# Substitutions in a minibinder against a DUF4258 domain-containing protein

The target was a DUF4258 domain-containing protein from the TACK group.

Target sequence: MRVPPIVTVTRHCLKRVLERAQVYDRIEGLKLVEKVLREGEIVDERGRHLLVKLGKHYIILRRAEEGYLAVSYTIGVVPRGFTERLRGRRFEPGFTIKLARSRR

Starting binder sequence: MKKKSKAADLNLLFQSKVTLFSDTLAEVKYFRRLVKENPGGPKSPEYKKQYKKKKRQAKELLQEIEDFLKEYFEEEQ

All structures here, and every gain, loss or neutral effect, were computed rather than measured.

## Step 1: L61->Y

L61, in the binder's second helix, only grazed target I27. Tyrosine there was predicted to make the binder bind far worse. The variant could not be placed reliably on the target, perhaps because the ring needed more room than this edge offered.

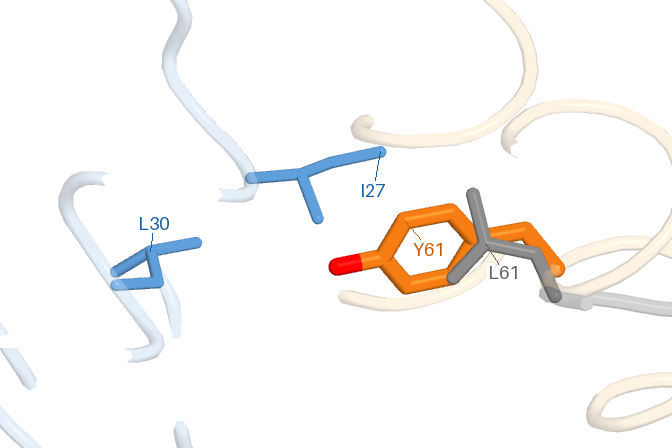
L61->Y near target I27 and L30, with the old side chain gray, the new one orange and target residues blue. In every panel, a dashed line is a polar contact in that particular model; the description keeps to bonds found in a majority of the models.

## Step 2: F68->Q

F68, further along the second helix, had no consistent contact with the target. The F68->Q mutant was expected to bind about as well as the running best, still the starting design. Glutamine found no lasting partner either, which probably explained the indifference.

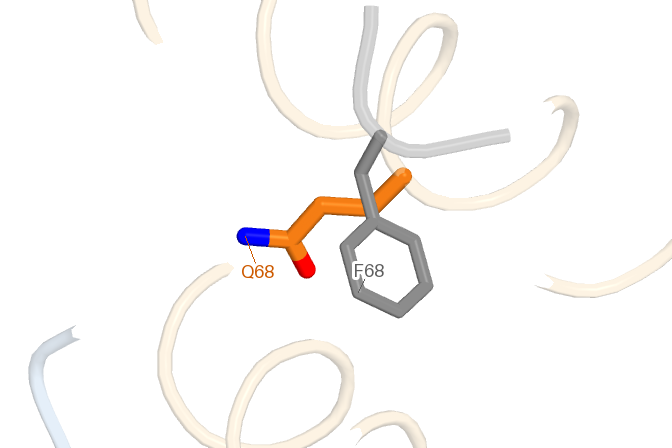
F68->Q, with no target residue close enough to draw.

## Step 3: L13->E

L13, in the binder's first helix, lay against target I6, T96, I97 and K98. Glutamate weakened the predicted affinity and left the binding mode uncertain. Despite the nearby lysine, covering this largely nonpolar strand surface with a carboxylate probably cost too much in lost hydration.

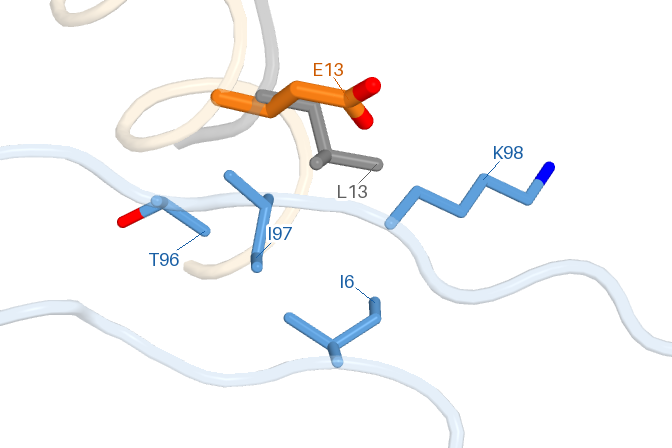
L13->E beside target I6, T96, I97 and K98.

## Step 4: L20->F

L20, two turns further along the first helix, nestled against target L30 and F95. With phenylalanine, the binder was predicted to bind far worse. No dependable complex emerged, suggesting that the site could not accommodate a rigid ring, however hydrophobic.

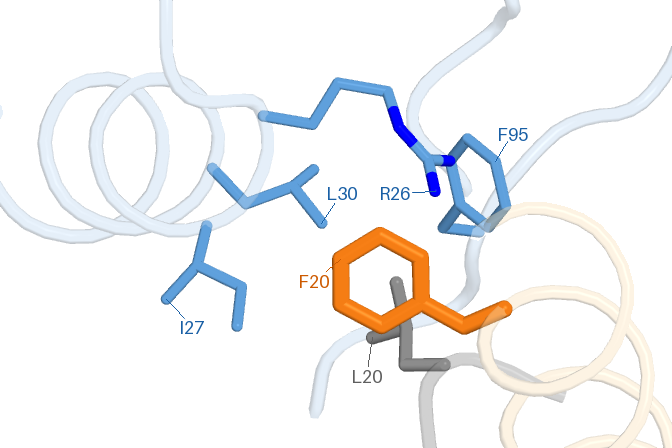
L20->F among target R26, I27, L30 and F95.

## Step 5: D23->V

D23, in the first helix, leaned on target R26 and formed a salt bridge with it. The D23->V mutant was expected to bind much as the running best did, and was not kept. Valine merely brushed R26, so the salt bridge appeared dispensable, as exposed ion pairs often are.

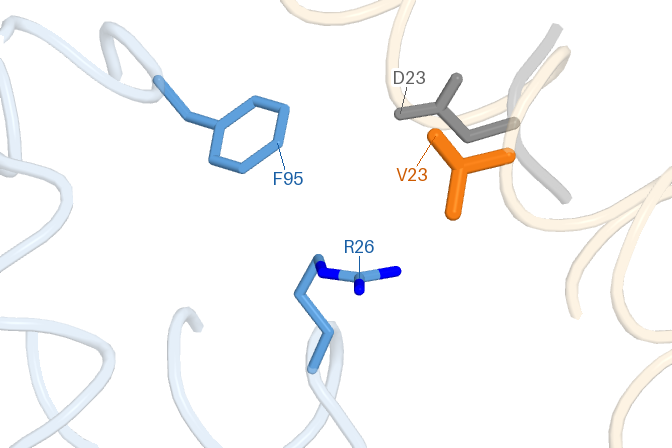
D23->V beside target R26 and F95.

## Step 6: K54->F

K54, in the second helix, formed a salt bridge with D25 on a target loop. Phenylalanine lowered the predicted affinity, and the variant had no well-defined placement. This ion pair may have mattered more, or a nonpolar ring may simply have been a poor neighbour for the aspartate.

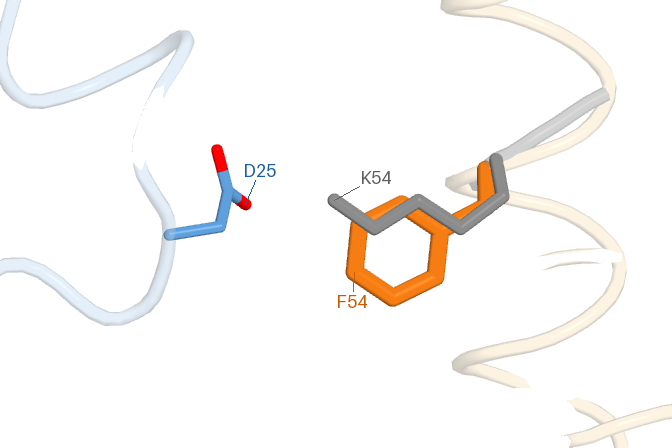
K54->F beside target D25.

## Step 7: L20->I

Isoleucine next replaced the binder leucine that touched target L30 and F95. This was predicted to make the binder bind worse. I20 kept F95 but exchanged L30 for I27, and binder D9 lost contact with target I6. Moving the branch closer to the backbone apparently changed how the helix sat.

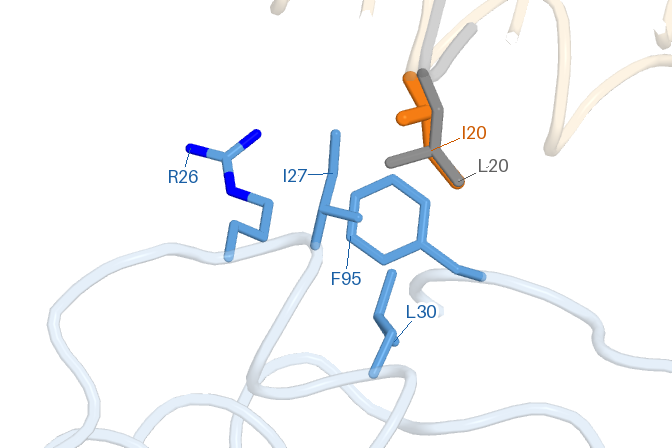
L20->I among target R26, I27, L30 and F95.

## Step 8: L20->Q

Glutamine was also tried in place of L20, against target L30 and F95. The mutant was expected to bind less tightly than the running best. Its position on the target was unresolved, plausibly because the amide had no hydrogen-bonding partner between two nonpolar side chains.

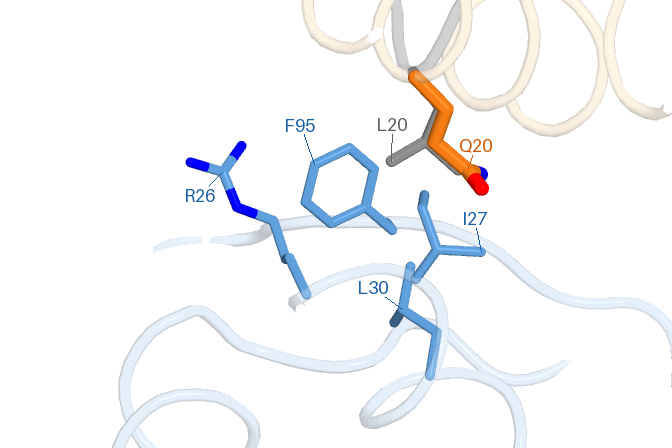
L20->Q among target R26, I27, L30 and F95.

## Step 9: D9->L

D9, early in the first helix, rested against target I6. Leucine improved the predicted affinity, and this variant became the running best. L9 retained I6 and also reached target E66. It probably gave the isoleucine a better nonpolar partner while removing a negative charge near an acidic loop.

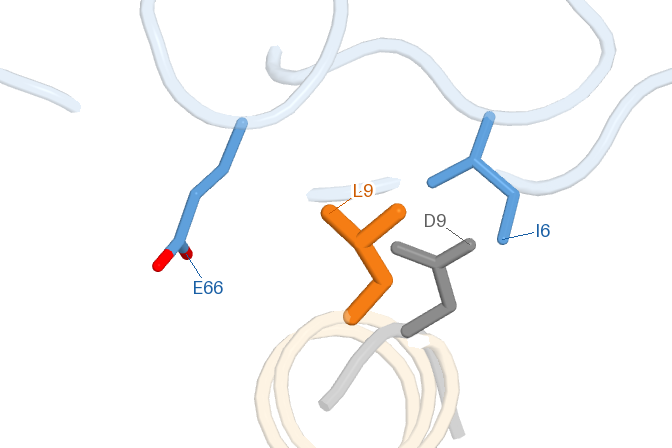
D9->L beside target I6 and E66.

## Step 10: K4->F

K4, near the binder's N terminus, made no persistent contact with the target. Phenylalanine there was predicted to make binding worse. The ring did reach target E66, so an added contact was not necessarily useful. Losing a positive charge near target E65 and E66 may have outweighed it.

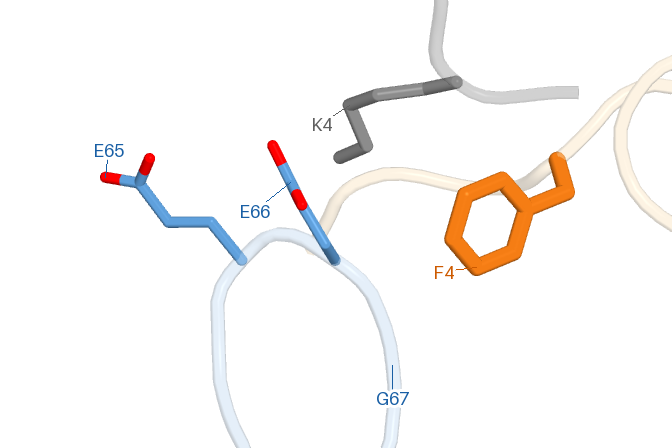
K4->F near target E65, E66 and G67.

## Step 11: L9->V

The recently introduced L9 touched target I6 and E66. The L9->V mutant was expected to bind more weakly than the running best. Valine held I6 but lost E66, and new contacts from binder M1 to target G67 and Y68 did not compensate. The position seemed to need leucine's reach as well as its hydrophobicity.

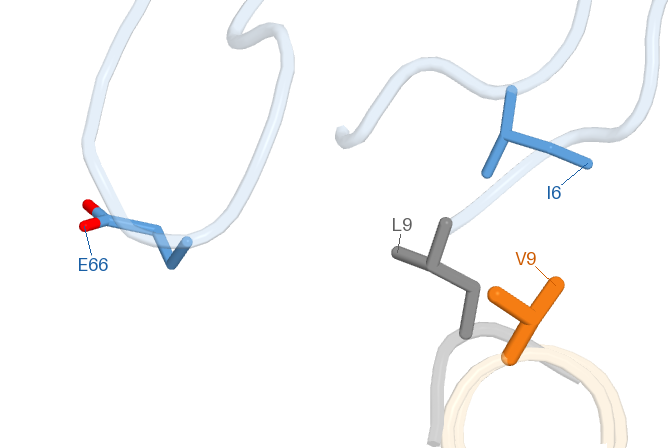
L9->V beside target I6 and E66.

## Step 12: L20->V

Valine then replaced binder L20, the partner of target L30 and F95. Predicted affinity fell sharply, and no trustworthy arrangement of the two chains was found. Valine was probably too short to fill the site, and, like isoleucine, it is less suited to a helix than leucine.

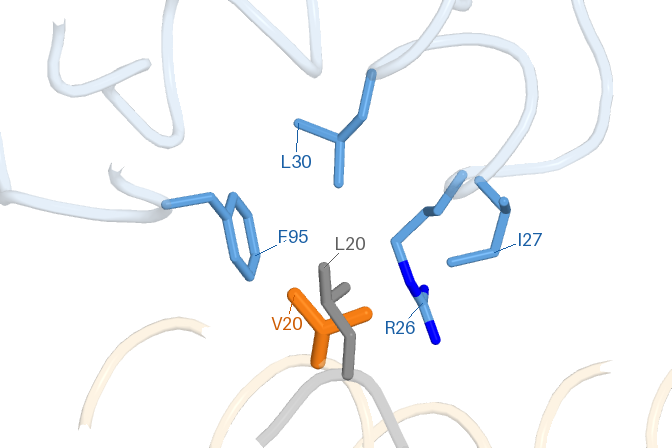
L20->V among target R26, I27, L30 and F95.

## Step 13: L12->I

L12, in the first helix, lay against target T96. Isoleucine was predicted to make the binder bind worse. I12 still touched T96, so the contacts did not explain the loss; the lower helix propensity of a beta-branched residue was one possibility.

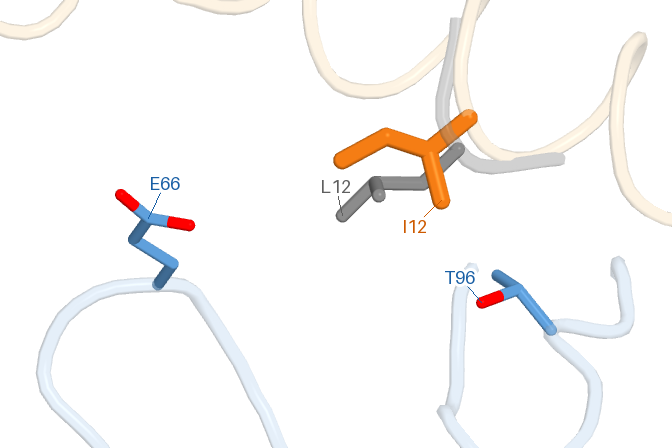
L12->I near target E66 and T96.

## Step 14: D23->A

Binder D23, salt-bridged to target R26, was next changed to alanine. The mutant was expected to bind more tightly than the running best, and took its place, carrying D9->L along. Like valine, alanine only skimmed R26, so new contacts did not account for the gain. Alanine's strong preference for helices could explain why it helped where valine had not, although valine was tested before D9->L.

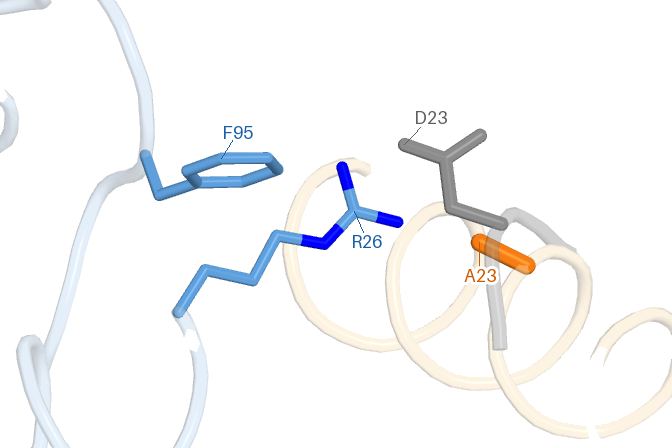
D23->A beside target R26 and F95.

## Step 15: S5->K

S5, near the start of the first helix, lightly touched target E65 and E66. Lysine left the predicted affinity essentially unchanged and was not retained. It made only a glancing contact with E65 and no salt bridge, probably remaining mostly in solvent.

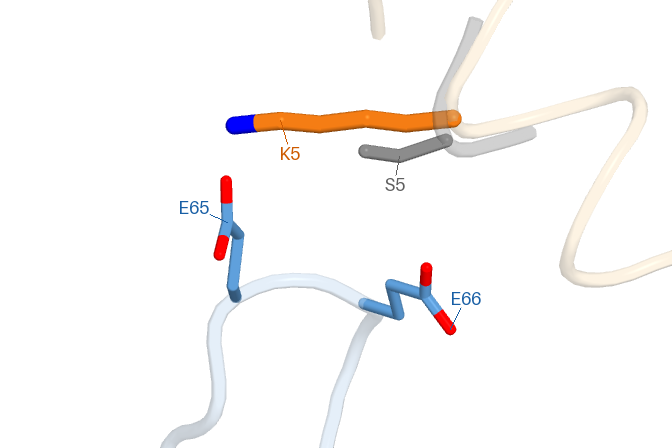
S5->K near target E65 and E66.

## Step 16: E71->Y

In the running best, E71, late in the second helix, formed a salt bridge with target K98. Tyrosine was predicted to make the binder bind far worse. The variant could not be docked with any certainty. Loss of the charge pair and the bulk of the ring were both plausible causes, and this step could not separate them.

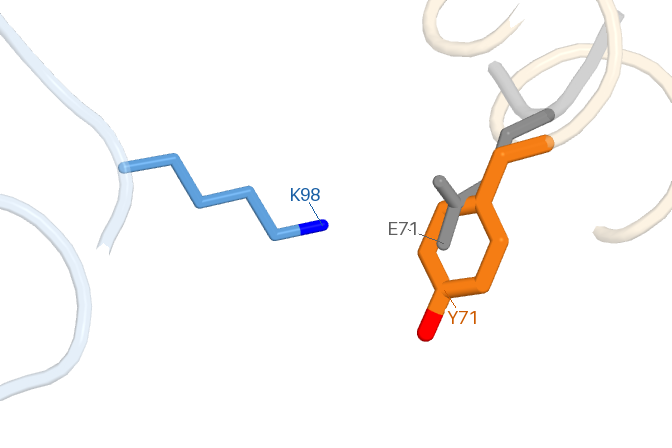
E71->Y near target K98, with the variant laid onto the earlier design's pose.

## Step 17: L13->Y

By this point binder L13 contacted target T96, I97 and K98. The L13->Y mutant was expected to bind more strongly than the running best, and replaced it, retaining D9->L and D23->A. Tyrosine kept all three partners, and binder L10 gained a contact with target I6. A broad, uncharged ring probably covered the strand and the aliphatic stem of K98 better than leucine, without glutamate's desolvation cost.

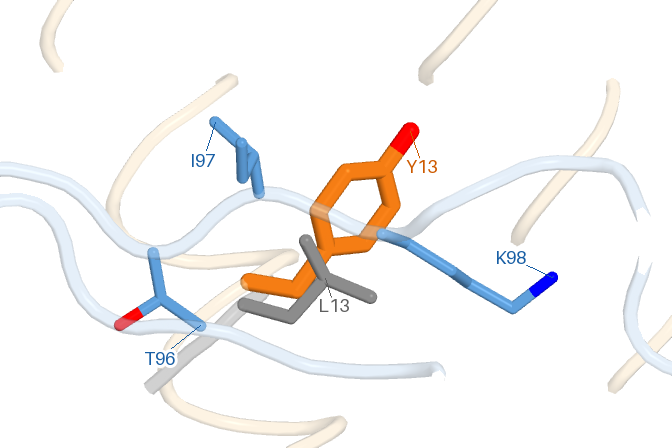
L13->Y beside target T96, I97 and K98.

## Step 18: L20->M

L20 now touched target R26 as well as L30 and F95. Methionine reduced the predicted affinity. M20 preserved L30 and F95 but traded R26 for I27. As with the other replacements here, leucine's particular shape seemed to matter, and a flexible chain may also have cost more to immobilize.

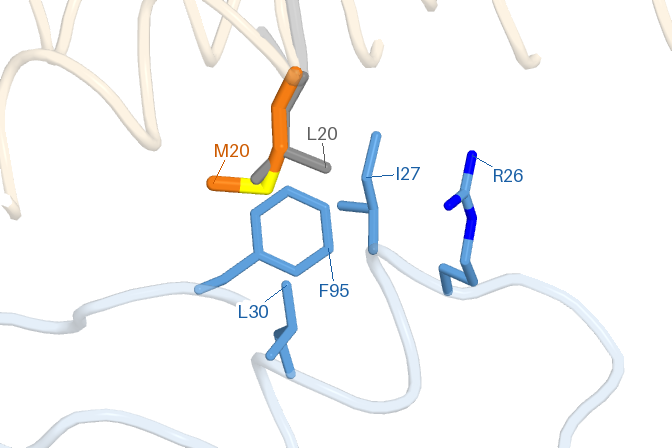
L20->M among target R26, I27, L30 and F95.

## Step 19: F68->Q

Binder F68, still without a regular partner on the target, was changed to glutamine in the current running best. Predicted binding was again about the same, and the substitution was not kept. This time Q68 hydrogen-bonded to target K98, while binder R56 came close to the like-charged target K31. The two effects may have cancelled, or both may have been minor.

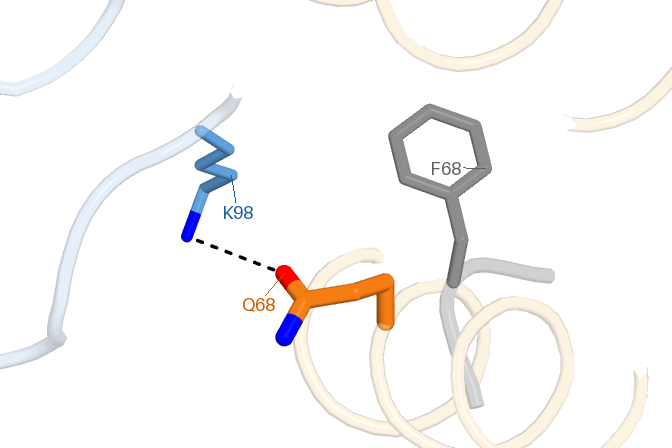
F68->Q near target K98.

## The final design

The best design overall was the one from step 17, carrying D9->L/L13->Y/D23->A. It was predicted to bind far better than the starting design, with a confidently modelled interface.

Final binder sequence: MKKKSKAALLNLYFQSKVTLFSATLAEVKYFRRLVKENPGGPKSPEYKKQYKKKKRQAKELLQEIEDFLKEYFEEEQ

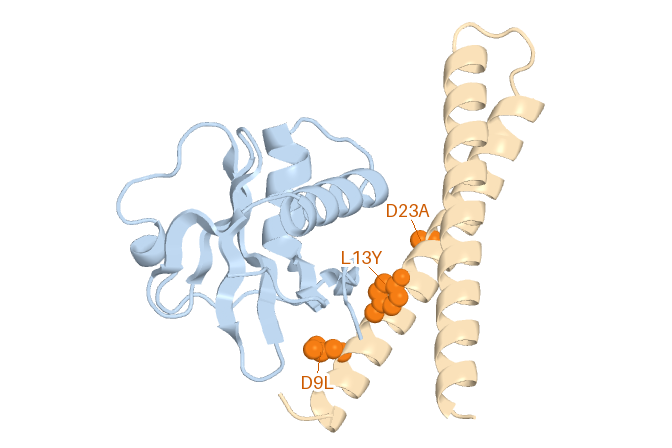
The final complex, with the target pale blue, the binder pale orange and the side chains that differ from the start as orange spheres.

## What this target wanted from a binder

The predictions favored a largely nonpolar helix face laid along the target's F95 to K98 strand and neighbouring I6. On the binder, that meant leucine at 9, reaching target I6 and E66; leucine rather than isoleucine at 12, against T96; and tyrosine at 13, across T96, I97 and K98. Binder L10 and S16 completed this face, with S16 hydrogen-bonding to the backbone of target T96, though neither was varied. Binder position 20, against target R26, L30 and F95, appeared especially demanding: aromatic, beta-branched, polar and flexible replacements all lost to leucine. At binder position 23, alanine was preferred to the salt-bridging aspartate.

The second helix supplied the polar side of the modelled interface. Binder K53 and K54 paired with target D25, Q57 hydrogen-bonded to target D25 and E28, and E60 paired with target K31. Of these, only K54 was tested, and the predictions favored keeping it. They also favored keeping binder E71, although its salt bridge to target K98 was not evident in the final model.

The things to avoid, by these predictions, were acidic residues at binder positions 9 and 13, beta-branched residues in place of the leucines at 9, 12 and 20, and the aromatic rings tried at 4, 20, 54, 61 and 71. The substitutions at 5 and 68 made little predicted difference. A new contact did not by itself signal a gain; what seemed to count was a side chain whose shape and polarity matched the surface beneath it.